Researcher: The target is a cytoplasmic protein from Oceanospirillaceae, or possibly one domain of it, and the binder is a nanobody.

Target sequence: MQIDDAPDEGVIAIPYERLDKATLDAIAEDFVTREGTDYGDVEYSLQDKIAQVIEQLRRGEATLLYDPVQQTCHIQLTATLRQFGWQP

Starting nanobody: EVQLVESGGGLVQPGGSLRLSCAASGGIGAFTIMGWFRQAPGKEREFVAAIMMRVGSTAYADSVKGRFTISADNSKNTAYLQMNSLKPEDTAVYYCAKPRDNGEYDWGQGTLVTVSS

Here is the predicted structure of the unmutated complex.
Amino acid sequence: MQIDDAPDEGVIAIPYERLDKATLDAIAEDFVTREGTDYGDVEYSLQDKIAQVIEQLRRGEATLLYDPVQQTCHIQLTATLRQFGWQP
Amino acid sequence: EVQLVESGGGLVQPGGSLRLSCAASGGIGAFTIMGWFRQAPGKEREFVAAIMMRVGSTAYADSVKGRFTISADNSKNTAYLQMNSLKPEDTAVYYCAKPRDNGEYDWGQGTLVTVSS
């Protein structure tokens, strides 16, 4: 699976399974604590929200993006990528 | 919530060019997406172009590939849509959009582009 063939280098979709658990959990934690994410209301623990994001990755509802230049990762909703013209 | 301020629309002859701008009030990180949709009278809103602001990945609708170019000026949190070789079928209200992490979008106010003899 690839993000847009315009080879602007940078950003690639990677399988979440390639990350070790600690790294994946940290990326998911960052995602659930960012503005506007809606992975649960106040009654869910942080660990429950992280598990929900990882499940979305497993089902393909979220996509893990990687910037090899900055060596950073980002989680984006797959439907959003498709609506804005990418084919993850 | 991020405010999106659009500019650059107008009336132009077929074959002409226009440049749209969309300035965001904040919330721009490396993977932040900004893009343009358009809606002609009586038609559904359709995707035009998008960019991931700092990393620079772009996507285009087939109908505009080769004629439109999206770019970013990250010092101004602004995306630009350069529209060349304009055709009457490009006539529409153009809306800047920035998706949020929850799947909702921030939208600009809309800018009318009219391509007419």

Where is the site?

Modeller: It spans the target's helical F84, neighbouring G85 and W86, a patch around V11, D67 and H74, and a stretch near R34. Numbering is sequential along each chain, not an antibody scheme. The structures are models, so every effect on binding is a prediction.

Researcher: The first step is T58F+P99L on the binder. What happens?

Modeller: T58 in CDR2 grazes target D8 and W86, while P99 in CDR3 rests against T80 and F84. The pair is predicted to bind far worse, with no reliable placement on the target. Losing proline's rigidity may matter, but the mutations cannot be separated.

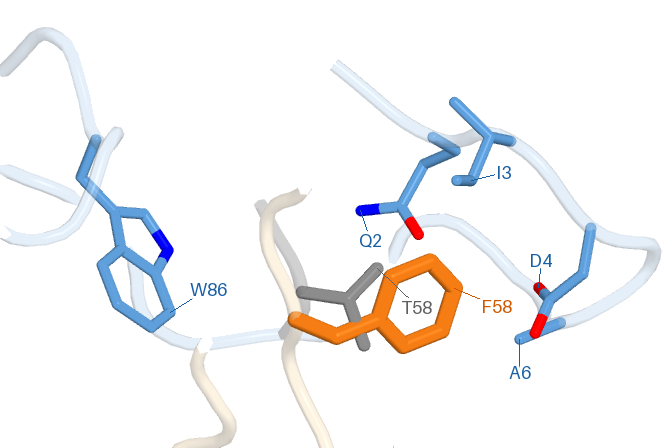
T58F beside target Q2, I3, D4, A6 and W86, with the old side chain gray, the new one orange and target residues blue. In every panel, a dashed line is a polar contact in that particular model; the text follows the consensus of the predictions, so the two can differ.

Researcher: What about A50W+Y105T?

Modeller: A50 in CDR2 meets target F84 and W86, and Y105 in CDR3 meets F84. This variant is predicted to bind worse. W50 also reaches L81, but T105 only brushes Q83. The nanobody shifts, and its F31 leaves target V11, L65 and D67. Added bulk at 50 or the missing ring at 105 could be responsible.

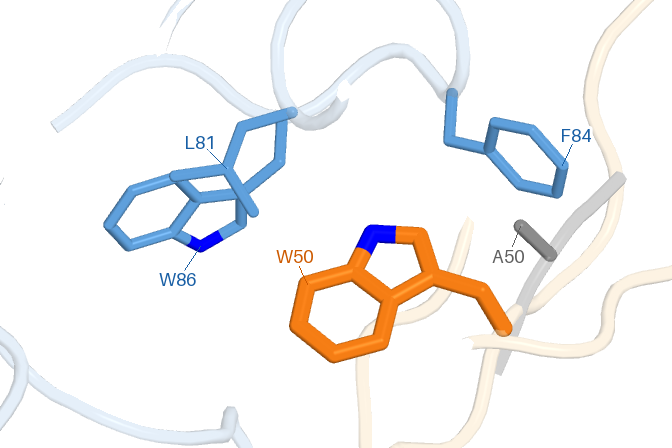
A50W with target L81, F84 and W86.

Researcher: And S57L+A97L?

Modeller: S57 in CDR2 hydrogen-bonds to target W86, and A97 in CDR3 lies against F84. Predicted binding is worse. The leucines touch those same residues, but the hydrogen bond goes, and binder M52 loses target L65. Leucine cannot replace serine's hydroxyl, and it may crowd F84.

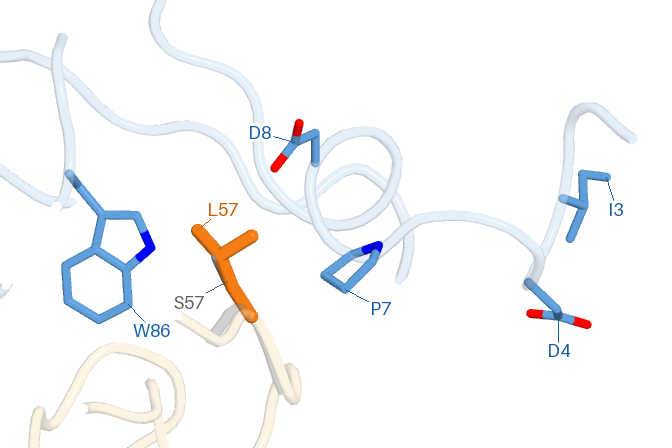
S57L with target I3, D4, P7, D8 and W86.

Researcher: How does F31L+R54Q fare?

Modeller: Binder F31 in CDR1 covers target V11, L65, D67 and H74, whereas R54 in CDR2 has no lasting partner. Together they are predicted to bind worse. L31 retains only H74 and adds a backbone hydrogen bond to Q76, while Q54 skims Q70. The lost ring or the lost charge may explain it.

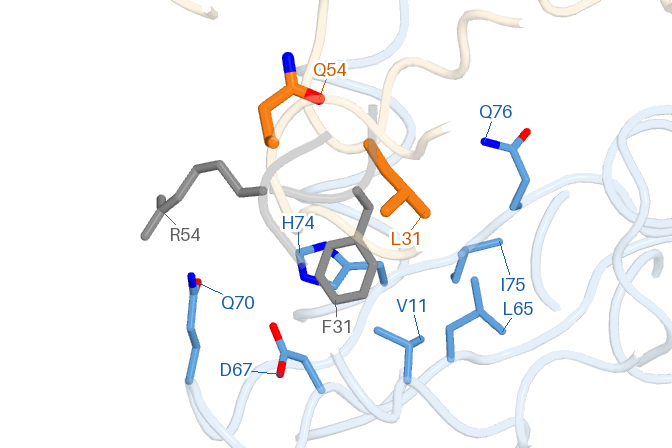
F31L+R54Q with target V11, L65, D67, Q70, H74 and Q76.

Researcher: What does F31Y do alone?

Modeller: It adds a hydroxyl to the ring covering that same patch. The predicted binding is about unchanged. Y31 keeps H74 and bonds to Q76 through the backbone, much as leucine does, so the V11, L65 and D67 contacts seem dispensable here. The starting design remains the parent sequence.

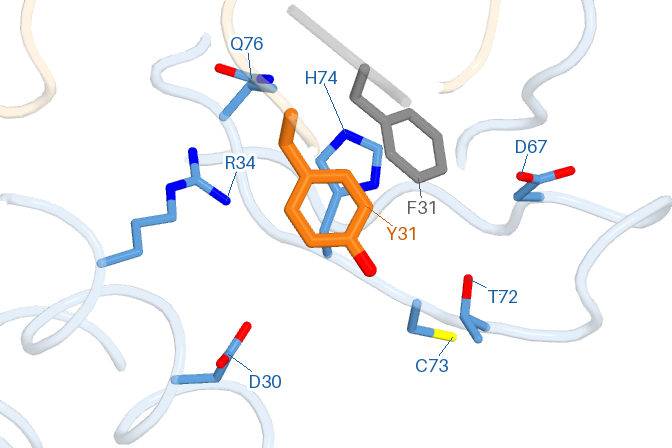
F31Y with target D30, R34, D67, H74 and Q76.

Researcher: What of V55Q?

Modeller: V55 in CDR2 sits against target V11 and D67. The variant is predicted to bind better and becomes the parent sequence. Q55 keeps both contacts and hydrogen-bonds to D67, although binder F31 loses V11 and D67, and M52 loses L65. An amide probably suits this partly charged surface better than valine does.

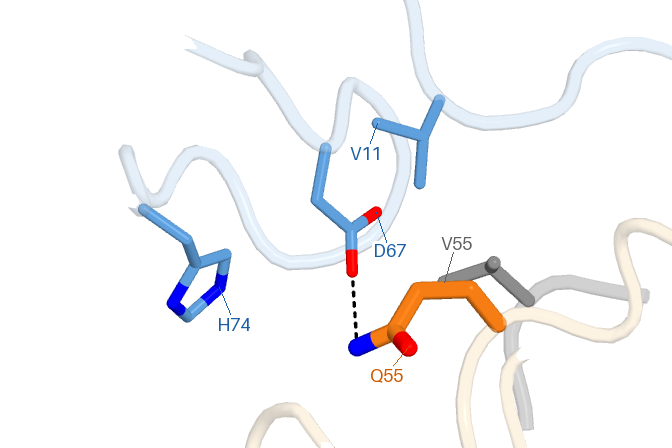
V55Q with target V11, D67 and H74.

Researcher: Then Q55A+P99V?

Modeller: Q55 has those V11 and D67 contacts, and P99 lies against target T80 and F84. The prediction is far worse binding. A55 scarcely reaches its partners, while V99 keeps both of proline's. Lost reach at 55 may contribute, as may a change in loop shape at 99.

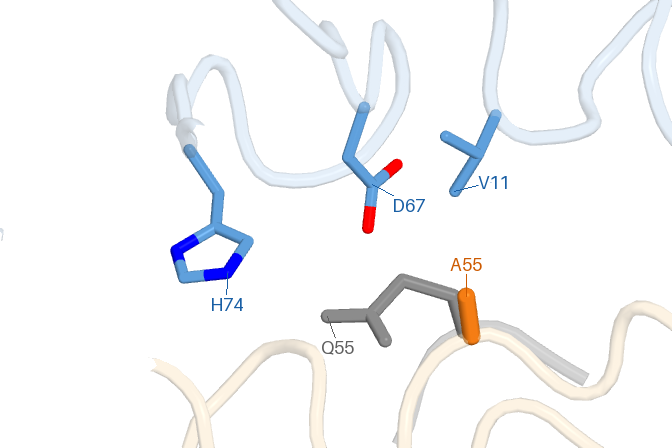
Q55A with target V11, D67 and H74.

Researcher: What comes of S57D+R100W?

Modeller: S57 starts out bonded to target W86, and R100 in CDR3 just brushes Q76. This pair is predicted to bind better, and both mutations join the parent sequence. D57 nestles against G10 and V11 and hydrogen-bonds to the V11 backbone, while W100 finds no consistent partner. A carboxylate is a good acceptor for a backbone NH, which offers a plausible reason, though neither mutation is isolated.

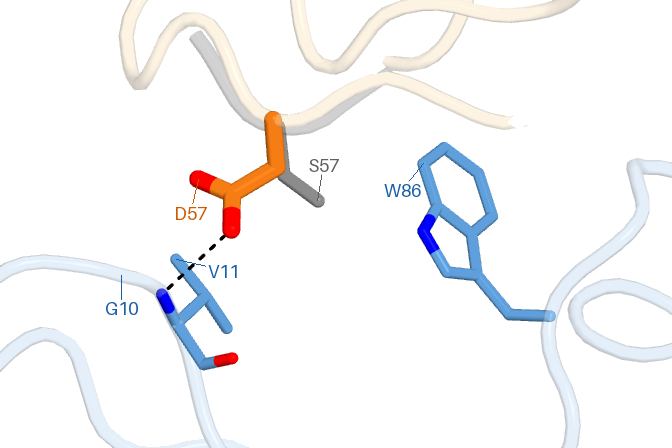
S57D with target G10, V11 and W86.

Researcher: And M34I+D57G?

Modeller: M34 in CDR1 lightly touches target F84, and D57 holds the G10 and V11 loop. The result is predicted to bind worse. I34 stays marginal, and G57 merely grazes D8, E9, G10 and W86. The missing bond to V11 is the likelier cause, though I34 could also affect the nanobody's core.

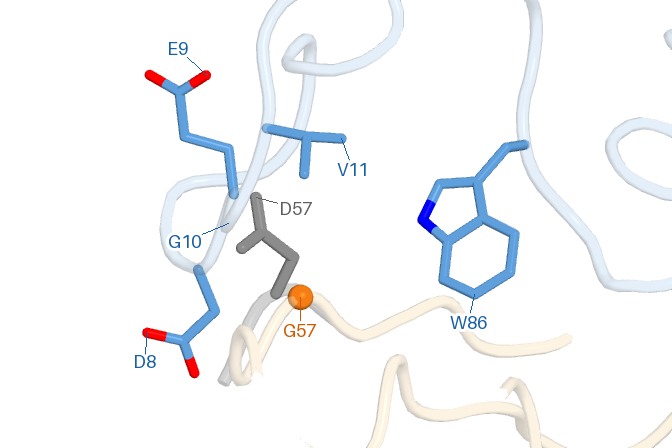
D57G with target D8, E9, G10, V11 and W86.

Researcher: What does A97D do?

Modeller: A97 presents a methyl group to target F84. With aspartate, the nanobody is predicted to bind far worse, and its position becomes uncertain. Burying a charge against a nonpolar ring is probably costly.

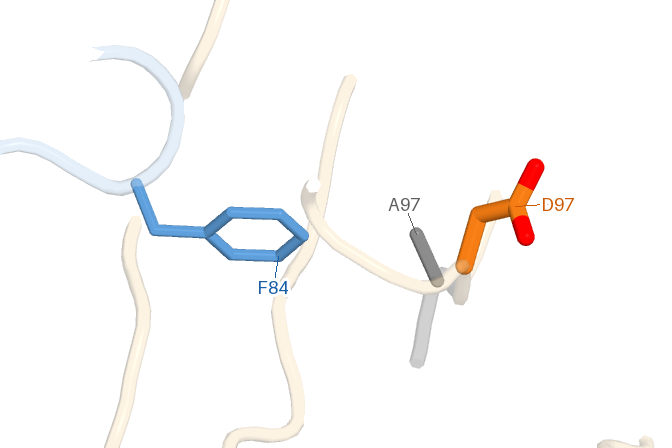
A97D, overlaid on the earlier design's pose, with target F84.

Researcher: How about G35W+A97V?

Modeller: G35 in CDR1 lies at the edge of target F84, which A97 contacts directly. Predicted binding is far worse, and no dependable complex emerges. Both replacements are nonpolar but larger, so they may fill the space that F84 needs.

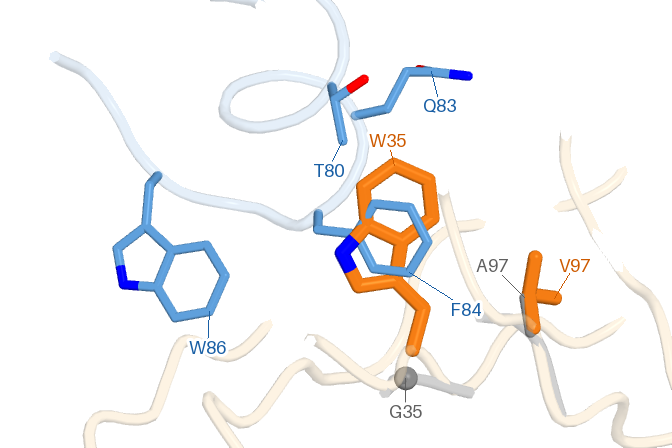
G35W+A97V, overlaid on the earlier design's pose, with target T80, Q83, F84 and W86.

Researcher: What happens with A59L+D101N?

Modeller: A59 in CDR2 meets target G85 and W86. D101 in CDR3 touches the target's F31 and, in the starting design, forms a salt bridge with R34. The variant is predicted to bind far worse, without a trustworthy binding position. Crowding at 59 and lost charge at 101 are both possible causes.

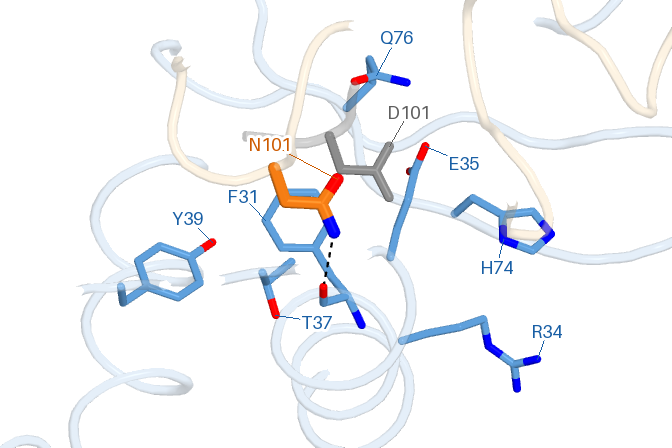
D101N with target F31, R34, E35, T37 and Y39.

Researcher: And A97E?

Modeller: This again replaces the methyl facing target F84. It too is predicted to bind far worse, leaving the docking unresolved. Glutamate's extra length apparently does not relieve the mismatch of charge and size.

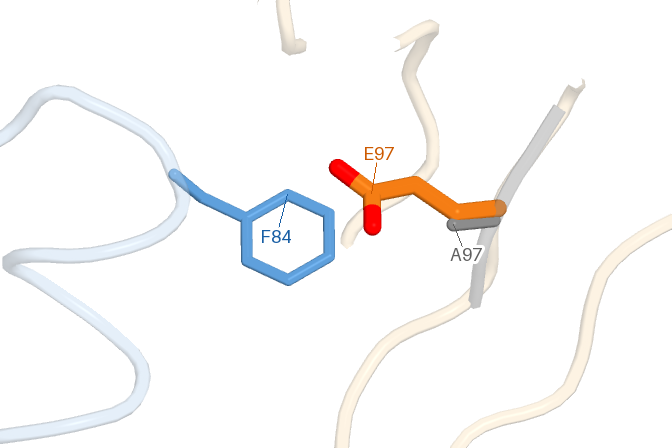
A97E, overlaid on the earlier design's pose, with target F84.

Researcher: What about A59M+P99N?

Modeller: A59 borders target G85 and W86, and P99 borders T80 and F84. Far worse binding is predicted. M59 keeps its partners, but N99 loses F84, while binder F37 and Y105 pick up Q83. Every variant that enlarges A59 or replaces P99 fares very badly, which suggests a tight local fit, although each carries a second mutation.

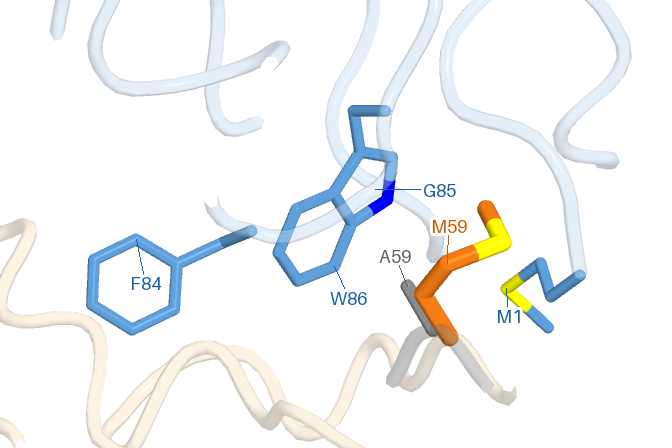
A59M with target M1, F84, G85 and W86.

Researcher: How does F31Y+Y105I compare?

Modeller: In the current parent sequence, binder F31 touches target V11, L65, D67, T72, C73 and H74, and Y105 touches F84. The pair is predicted to bind better, and both mutations are carried forward. Y31 meets R34 and H74 and makes a backbone hydrogen bond to Q76, while I105 keeps F84. Binder D57 gains a bond to W86, I33 meets Q76, and Q55 reaches H74 but loses its bond to D67. Isoleucine may fit F84 well, but F31Y's neutral result comes from a different parent sequence, so the credit stays unassigned.

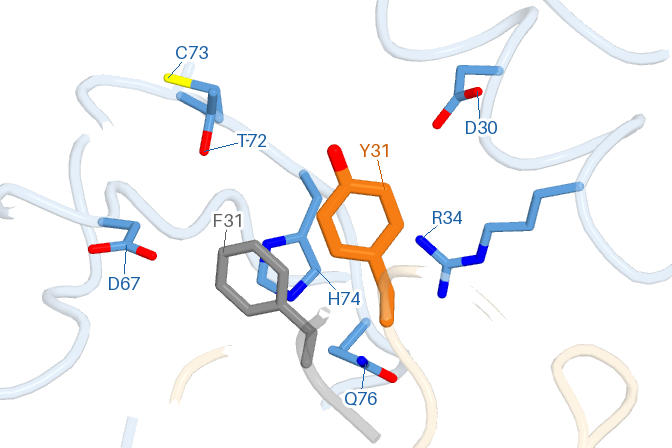
F31Y with target D30, R34, D67, H74 and Q76.

Researcher: And G56S+T58I?

Modeller: Both are in CDR2, where G56 has no regular partner and T58 skims target W86. Predicted binding is much the same, so the parent sequence stands. S56 and I58 remain just as peripheral, which probably explains the tolerance. Binder R54 gains a backbone bond to Q70 and Q55 touches D67, without evident benefit.

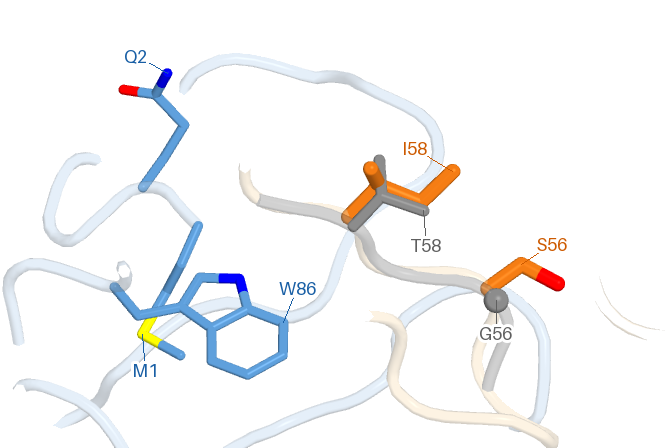
G56S+T58I with target M1, Q2 and W86.

Researcher: Which design is best overall?

Modeller: The one carrying F31Y+V55Q+S57D+R100W+Y105I. It is predicted to bind far better than the start, with a confidently modelled interface.

Its sequence: EVQLVESGGGLVQPGGSLRLSCAASGGIGAYTIMGWFRQAPGKEREFVAAIMMRQGDTAYADSVKGRFTISADNSKNTAYLQMNSLKPEDTAVYYCAKPWDNGEIDWGQGTLVTVSS

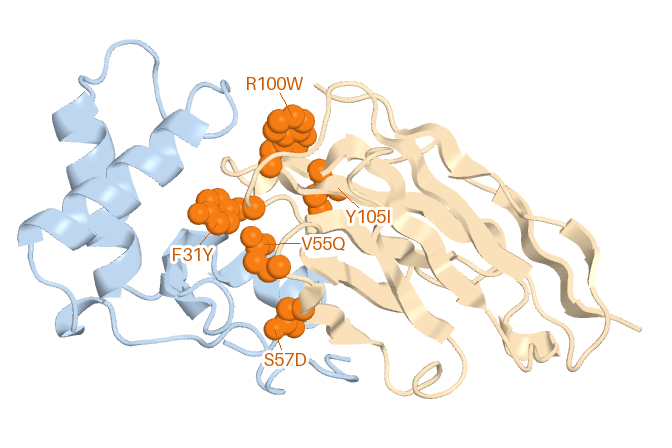
The whole final complex, with the target pale blue, the binder pale orange and side chains that differ from the start as orange spheres.

Researcher: So what does this target want from a binder?

Modeller: The predictions favor a nonpolar cradle for target F84 and W86. Binder I33, F37, F47, P99 and I105 line it, alongside small residues at G35, A50, A59 and A97.

Around it they favor polar groups: aspartate at 57 for the V11 backbone and W86, and glutamine at 55 beside V11 and H74, where a bond to D67 appears optional. Position 31 accepts phenylalanine or tyrosine against H74. In the best model, binder D101 pairs with target R34, although it sits near the like-charged E35. Binder K98 pairs with E35, and W100 rests against E35 and T37.

The clearest thing to avoid is an acidic residue at 97. Enlarging the cradle's small residues, replacing P99, neutralizing D101 and trimming 55 or 57 also look unfavorable, though that evidence comes from paired mutations.